# Mutating a minibinder against a PD-(D/E)XK nuclease domain-containing protein

The target is a PD-(D/E)XK nuclease domain-containing protein.

Target sequence: MFMAQAQGSRANFTGNQLQEFIDRCLVSKGYQRVAWRQFDPGRHLGQAIFAREFPLCKSIYGTDIRSDFVLFHPDKHPDCLVIEAKWQEKAGSVDEKFPYLVANIRERYPHSTIIVLDGGGYKPRAGAWLRKQVGGKLVKVMSMSEFQKWSNSEVL

Starting minibinder: NSEALLRDILEVLARGDRDVEALARSGQETYASLRAVLDKVKREITGLYKRHEAQGFLNYDVEENNAVIFPWFRRVRARMAEAKAREQQ

The two are predicted to dock like this:
């Protein structure tokens, strides 16, 4: 489908493109991409590493959860950090799953977690609700542009 | 083999503990001195992995090794935070 948008620079941007953007940000900050089976912080104590599609934990319903990202930095994130990337251009199933995502992060995720949420299609009240859920393992909720600004500081 | 790597890791951590205790006993336990011990331990463990892999020993228990490594680092980082707080008073 062709979309001529006022935001032509965002044409065809998708959840895959959000994940690729995050990947490039991590690489630009010196993180080495590793296969998830090779994600071993103890083996990489002198190197920042990350993995994609990481088998992270069981959900509150006992089903498998793979995180979009997990990263380790020996100084900045020595206890790891999980990144969940959510892209929604139209109101629908993604924003309706925010409470489930928050419950899993709070009750099951083994690491501090940030959510990067964009696409502009989620209900404004759902996005506002999600940002209010920051606490415990859920340490930040950010748009793509907020993530970019955050990543340009010395936090990664 | 995996038992040898784990034993070597434990010995590095034990030497790190003695270094930290020596700093405490001498009154030299600062953020900087603790960071130097932490960095030395990181280098030594990294070296252990490289040497064992170079010898062809690739079958080790990741979870078991990390179960002793990371509690040690968390304890030292907690001491570093306490030292930093004292230094800023």
């Amino acid at each position: 489908m062709f979309m001529a948008q006022a935001q032509g620079s965002r044409a065809n941007f998708t959840g895959n493109q959000l994940q690729e953007f995050i990947d490039r940000c991590l690489v630009s900050k010196g993180y080495q991409r590793v296969a998830w089976r090779q994600f071993d912080p103890g083996r990489h104590l002198g190197q920042a590493i990350f993995a994609r599609e990481f088998p992270l934990c069981k959900s509150i319903y006992g089903t498998d959860i793979r995180s979009d990202f997990v990263l380790f930095h020996p100084d900045k994130h020595p206890d790891c950090l999980v990144i969940e990337a959510k892209w929604q251009e139209k109101a629908g199933s993604v924003d309706e799953k925010f409470p489930y995502l928050v419950a899993n992060i709070r009750e099951r995720y083994p690491h501090s977690t940030i959510i990067v949420l964009d696409g502009g299609g989620y209900k404004p009240r759902a996005g506002a609700w999600l940002r209010k859920q920051v606490g415990g393992k859920l340490v930040k909720v950010m748009s793509m542009s907020e993530f970019q600004k955050w990543s340009n500081s010395e936090v990664l | 083999n995996s038992e040898a790597l784990l034993r070597d890791i434990l010995e590095v951590l034990a030497r790190g503990d003695r270094d930290v205790e020596a700093l405490a006993r001498s009154g030299q336990e600062t953020y900087a001195s603790l960071r130097a011990v932490l960095d030395k331990v990181k280098r030594e463990i990294t070296g252990l992995y490289k040497r064992h892999e170079a010898q062809g020993f690739l079958n080790y228990d990741v979870e078991e090794n990390n179960a002793v490594i990371f509690p040690w680092f968390r304890r030292v980082r907690a001491r570093m935070a306490e030292a930093k707080a004292r230094e800023q008073q």

All structures and binding effects here are computed rather than measured, and they may be mistaken.

## Trial 1: leucine in place of Phe70, proline in place of Arg74

Both mutations fall in the binder's third helix. Phe70 rests against the target's Pro41, Gly42, Leu45 and Phe72, while Arg74 forms a salt bridge with target Asp79.

The pair is predicted to weaken binding greatly relative to the parent, meaning the best design so far, here the starting one. The variant has no reliable placement on the target. Leucine probably fills less of the nonpolar patch, and proline gives up a charge and may distort the helix, but either could be responsible. The parent stays.

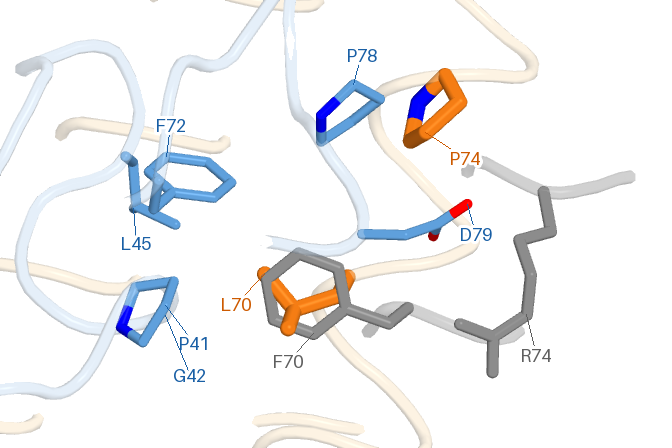
Leucine in place of Phe70 and proline in place of Arg74, with old side chains gray, new ones orange, and target residues, including Leu45, Phe72 and Asp79, blue. These views use one predicted model apiece and draw its polar contacts as dashes; the text follows the consensus of the predictions, so the two can differ.

## Trial 2: aspartate in place of Leu58

Leu58 lies in a binder loop and has no lasting contact with the target.

Aspartate here is predicted to be severely damaging, leaving the bound arrangement uncertain, and it is discarded. Interface contacts do not explain this. Possibly the leucine helps organize the binder itself in a way that a short, charged side chain cannot.

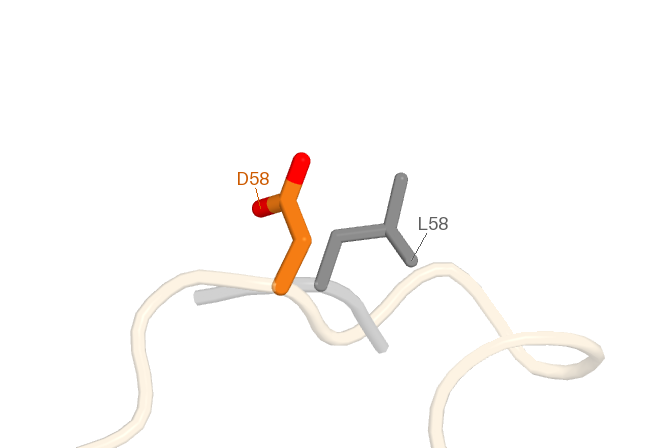
Aspartate in place of Leu58, with no target residue near enough to show.

## Trial 3: glutamate in place of Lys42, arginine in place of Ile45

In the binder's second helix, Lys42 and Ile45 both lean on target Leu45, and the lysine also pairs with target Asp75.

Together, the mutations are predicted to destabilize the complex sharply, so neither is kept. No dependable binding geometry emerges. Glutamate may repel Asp75, and arginine brings a charge to a leucine surface, though their effects cannot be separated.

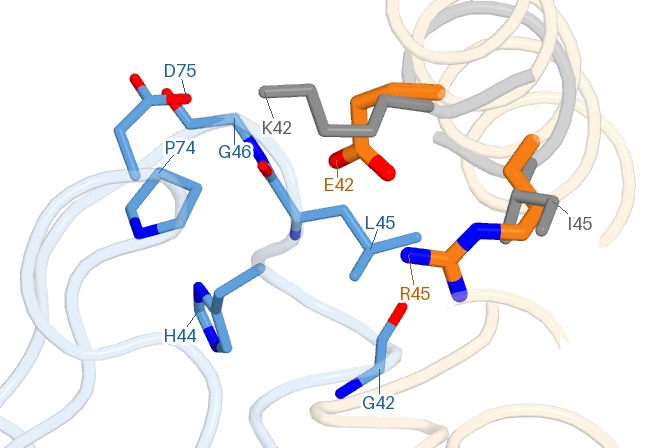
Glutamate in place of Lys42 and arginine in place of Ile45, overlaid on the parent's pose near target Leu45 and Asp75.

## Trial 4: tyrosine in place of Lys42

This time binder Lys42 changes alone, putting an aromatic ring where a flexible, charged chain meets target Leu45 and Asp75.

The mutation is predicted to weaken binding substantially, and the parent is unchanged. The variant cannot be placed with confidence. Tyrosine cannot form the salt bridge, and its ring may fit poorly among the surrounding binder side chains.

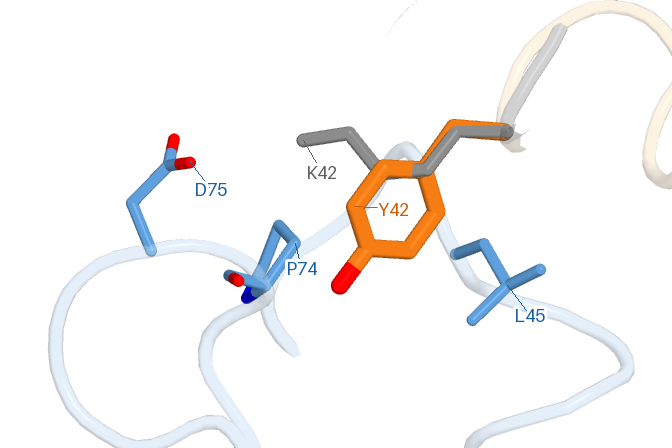
Tyrosine in place of Lys42, overlaid on the parent's pose beside target Leu45, Pro74 and Asp75.

## Trial 5: phenylalanine in place of Arg35, lysine in place of Tyr49

Both positions belong to the binder's second helix. Arg35 makes a salt bridge with target Asp75, and Tyr49 lies against target Gly42 and Arg43.

This combination is predicted to be highly damaging and is dropped. Its contacts are unresolved, but chemistry suggests a cost at each position: phenylalanine cannot pair with an aspartate, and lysine sets a positive charge beside Arg43.

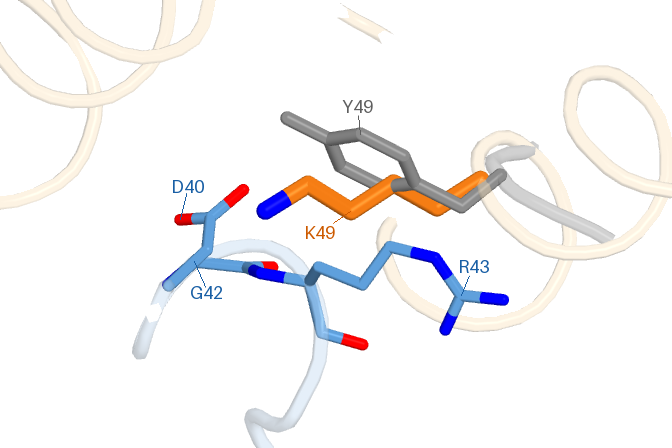
Lysine in place of Tyr49, superimposed on the parent's pose with target Asp40, Gly42 and Arg43.

## Trial 6: valine in place of Ile69, tryptophan in place of Arg77

On the binder's third helix, Ile69 touches target Leu45. Arg77 rests on target Pro78 and forms a salt bridge with Asp79.

The mutations are predicted to destabilize the complex severely, and the parent remains. No trustworthy bound structure results. Valine may fall short of Leu45, while tryptophan puts neutral bulk beside an acidic loop; either or both could matter.

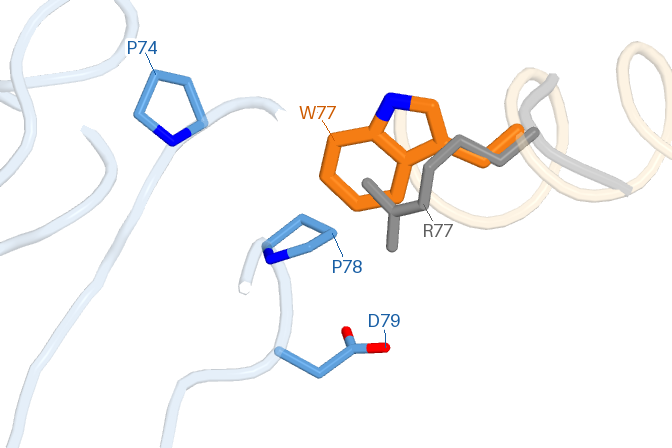
Tryptophan in place of Arg77, overlaid on the parent's pose near target Pro74, Pro78 and Asp79.

## Trial 7: serine in place of Asp61

Asp61 sits in the loop just before the binder's third helix, without a consistent target contact.

Serine is predicted to weaken binding by a wide margin and is not retained. The binder's position becomes uncertain, for reasons the contacts do not reveal. Aspartate often stabilizes the start of a helix, so its charge may support the binder's own shape.

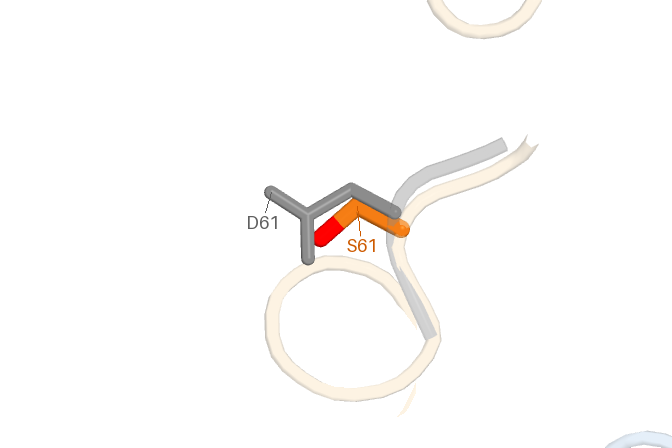
Serine in place of Asp61, laid over the parent's pose, with no target residue close enough to draw.

## Trial 8: tyrosine in place of Lys42, methionine in place of Phe73

Tyrosine returns at binder position 42, now with a mutation in the third helix. In the parent, Lys42 and Phe73 both contact target Leu45, and Lys42 pairs with target Asp75.

The pair is predicted to strengthen binding, and this variant becomes the parent. Tyr42 keeps the Leu45 contact, while Met73 lies against target Pro78. Binder Arg77 leaves Pro78 and gains a salt bridge with Asp75, and binder Tyr49 loses touch with target Gly42.

Since Tyr42 alone is predicted to be very damaging, Met73 makes the difference in this setting. Its flexible chain may make room for the ring and let Arg77 take over the lysine's role. Whether methionine would help alone is untested.

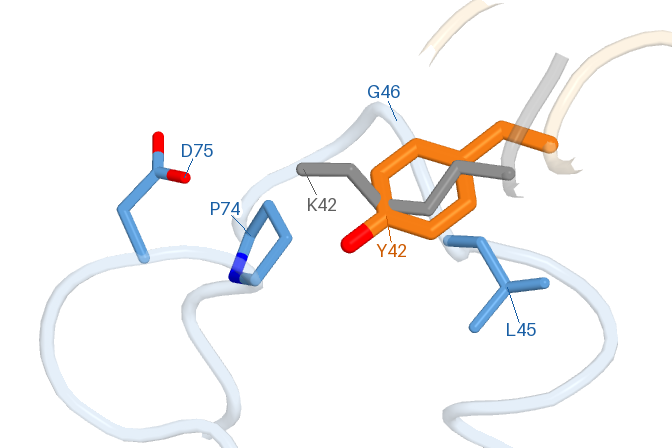
Tyrosine in place of Lys42, with target Leu45, Gly46, Pro74 and Asp75.

## Trial 9: leucine in place of Tyr49

In the new parent, binder Tyr49 rests against target Arg43. Leucine offers nonpolar bulk without a ring or hydroxyl.

The exchange is predicted to be strongly damaging, so Tyr49 stays. No clear binding mode remains. A branched side chain may be a poor substitute for a flat, polar-tipped ring alongside arginine.

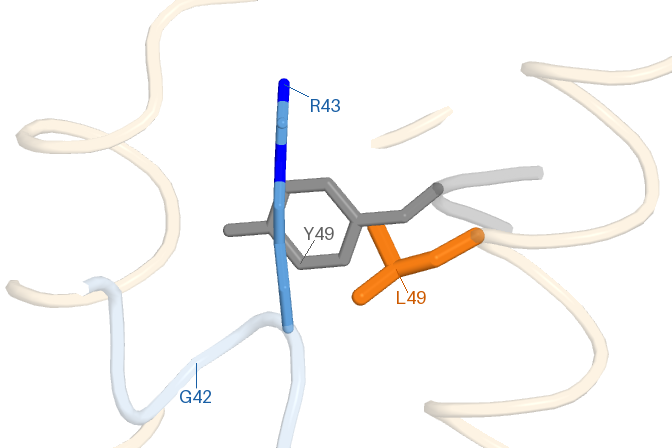
Leucine in place of Tyr49, beside target Gly42 and Arg43.

## Trial 10: phenylalanine in place of Tyr49

This mutation preserves the binder ring that meets target Arg43 and removes only its hydroxyl.

Phenylalanine is predicted to destabilize the complex greatly and is set aside. The variant finds no convincing position on the target. The hydroxyl therefore seems to matter, although the parent shows no hydrogen bond from it to the target that would explain why.

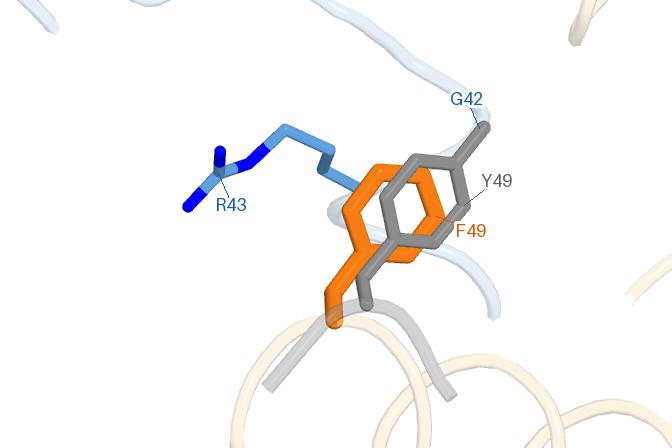
Phenylalanine in place of Tyr49, beside target Gly42 and Arg43.

## Trial 11: tryptophan in place of Tyr49, glutamine in place of Met73

The binder receives a larger ring where Tyr49 meets target Arg43, and a polar amide where Met73 meets target Pro78.

These mutations are predicted to weaken binding drastically, and neither carries forward. The new contacts cannot be assigned. Tryptophan may be too bulky, or glutamine too polar for the proline surface.

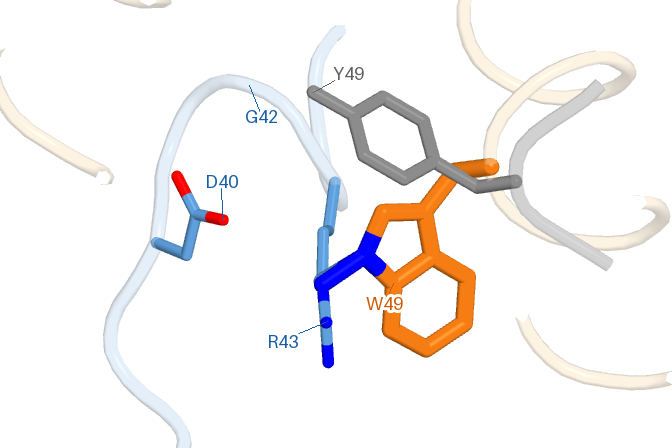
Tryptophan in place of Tyr49, with target Asp40, Gly42 and Arg43.

## Trial 12: glutamine in place of Tyr49, glutamate in place of Tyr60

Both binder tyrosines engage target Arg43, Tyr49 through packing and the loop residue Tyr60 through a hydrogen bond.

Replacing them is predicted to be severely damaging, and the parent stands. The modelled complex is unreliable. Glutamate could in principle pair with arginine, but any such attraction apparently fails to make up for what the tyrosines provide.

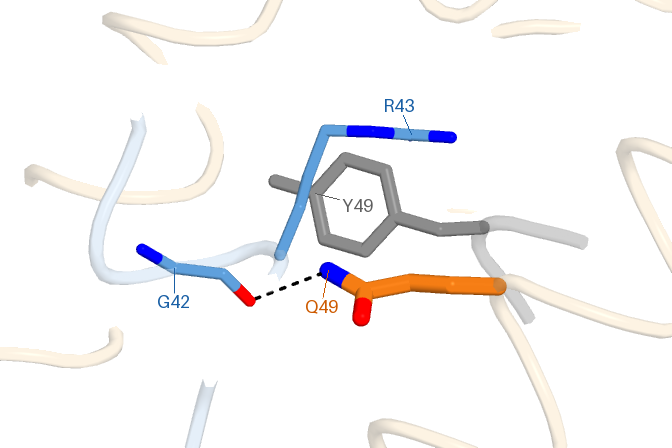
Glutamine in place of Tyr49, near target Gly42 and Arg43.

## Trial 13: valine in place of Ile69

Binder Ile69, which touches target Leu45, is shortened by one carbon, this time with no accompanying mutation.

Valine is predicted to destabilize the complex sharply and is rejected. With no secure placement to inspect, the likeliest inference is that packing around Leu45 needs isoleucine's full reach. The same loss may contribute in trial 6, although that parent differs.

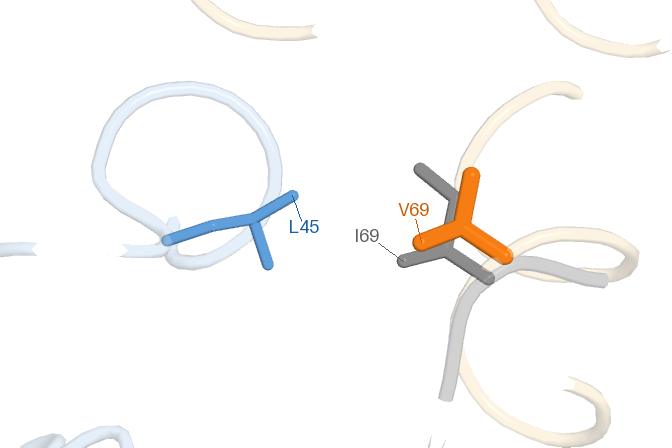
Valine in place of Ile69, next to target Leu45.

## Trial 14: glutamate in place of Tyr49, threonine in place of Tyr60

An acid now replaces the binder ring lying against target Arg43, and a short alcohol replaces the loop tyrosine that hydrogen-bonds to it.

The pair is predicted to weaken binding greatly, so both tyrosines remain. The bound geometry is again uncertain. Threonine's hydroxyl may not reach Arg43, and glutamate lacks the ring's broad packing surface.

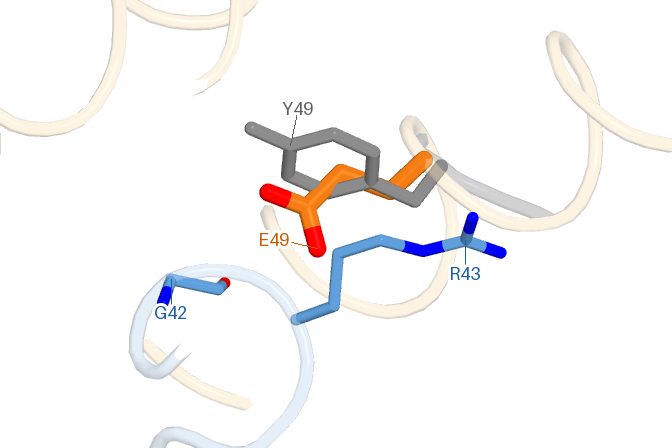
Glutamate in place of Tyr49, superimposed on the parent's pose with target Gly42 and Arg43.

## Trial 15: proline in place of Thr46

Thr46 lies within the binder's second helix and makes no persistent contact with the target.

Proline is predicted to stabilize the complex greatly, and it joins Tyr42 and Met73 in the new parent. Pro46 nestles against target Leu45. Binder Tyr42 now rests on target Pro74 and hydrogen-bonds to its backbone, and binder Tyr49 regains contact with target Gly42.

Proline usually disrupts helices because it lacks a backbone amide hydrogen. Here its nonpolar ring suits the leucine, and a small bend in the helix may bring the flanking tyrosines into better positions.

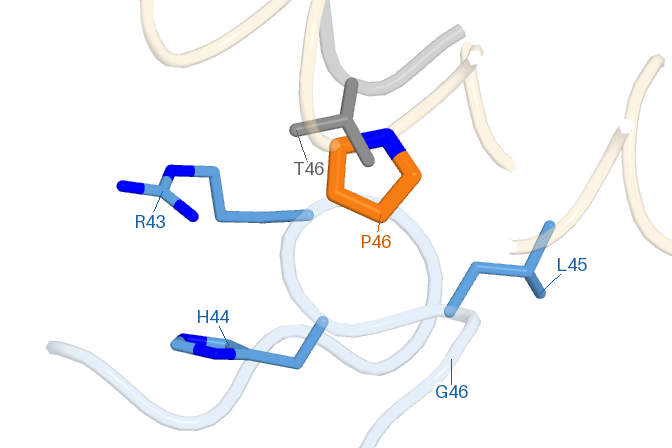
Proline in place of Thr46, with target Arg43, His44, Leu45 and Gly46.

## Trial 16: phenylalanine in place of Tyr49

The hydroxyl is removed again, now from the parent carrying Pro46, where binder Tyr49 touches target Gly42 and Arg43.

The mutation is predicted to weaken binding, though less severely than in trial 10, and tyrosine is kept. Phe49 preserves the ring's contacts, but binder Glu53 no longer packs against Arg43. The hydroxyl may help arrange these side chains, and the improved interface may better withstand its loss.

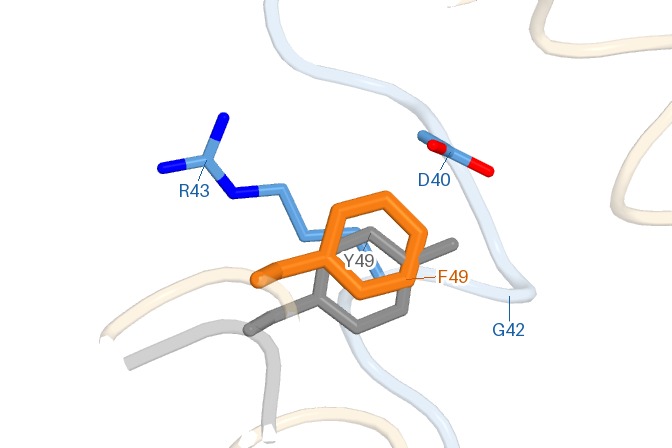
Phenylalanine in place of Tyr49, with target Asp40, Gly42 and Arg43.

## Trial 17: glutamine in place of Arg35, tyrosine in place of Arg77

These binder arginines reach from the second and third helices to form salt bridges with target Asp75. Arg77 also lies against that residue and hydrogen-bonds to its backbone.

The double mutation is predicted to be highly damaging and is not adopted. No well-defined complex results, plausibly because neither neutral replacement balances the charge of Asp75. Each arginine's share is unknown.

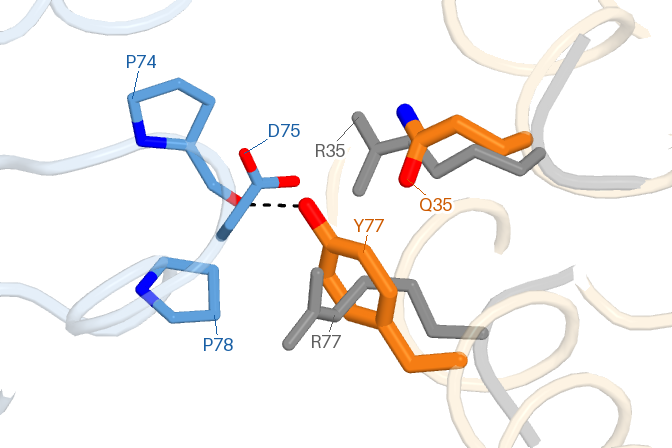
Tyrosine in place of Arg77 and glutamine in place of Arg35, near target Pro74, Asp75 and Pro78.

## Trial 18: histidine in place of Tyr60

In this parent, the binder's loop residue Tyr60 only grazes target Asp40 and Arg43.

Histidine is predicted to destabilize the complex severely, leaving the binder's placement in doubt, and the parent is retained. Such faint contacts hardly explain the result. The tyrosine may instead help shape the loop between the binding helices.

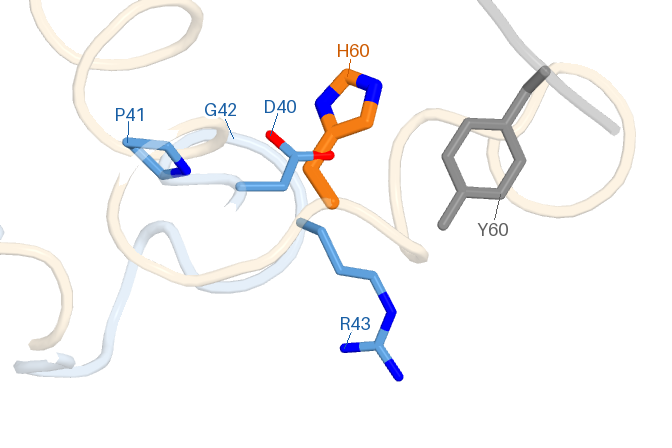
Histidine in place of Tyr60, overlaid on the parent's pose with target Asp40, Pro41, Gly42 and Arg43.

## The final design

The best design comes from trial 15. It carries tyrosine in place of Lys42, proline in place of Thr46 and methionine in place of Phe73. Together these are predicted to strengthen binding greatly over the start, and the interface is modelled with confidence.

Final sequence: NSEALLRDILEVLARGDRDVEALARSGQETYASLRAVLDKVYREIPGLYKRHEAQGFLNYDVEENNAVIFPWMRRVRARMAEAKAREQQ

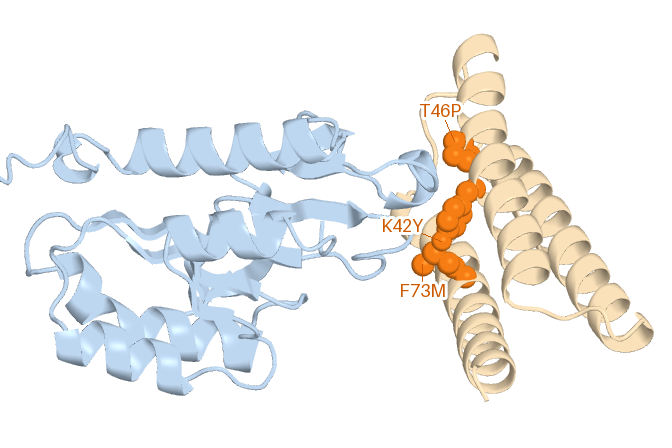
The whole final complex, with the target pale blue, the binder pale orange and the side chains that differ from the start as orange spheres.

## What this target wants from a binder

The predictions favor close nonpolar packing around target Leu45, supplied by binder Tyr42, Ile45, Pro46, Ile69 and Phe70, with Met73 against target Pro78. Proline is advantageous as a single change at position 46, whereas Tyr42 is favored only in designs that also carry Met73.

Around this center, the favored designs complement the target's charges. Binder Arg35 and Arg77 meet Asp75, Arg74 meets Asp79, and Glu53 meets Arg43, although none of these is tested alone. Binder Val62 and Asn66, never mutated, contact target Asp40. Beside target Gly42 and Arg43, the predictions prefer tyrosine at binder position 49, hydroxyl included.

They argue against shortening Ile69, putting charge at binder position 45 or stripping away the arginines, with the last two inferred from paired mutations. They also favor preserving the binder's loop residues Leu58, Tyr60 and Asp61, where the replacements tried are predicted to be very damaging despite little direct contact with the target.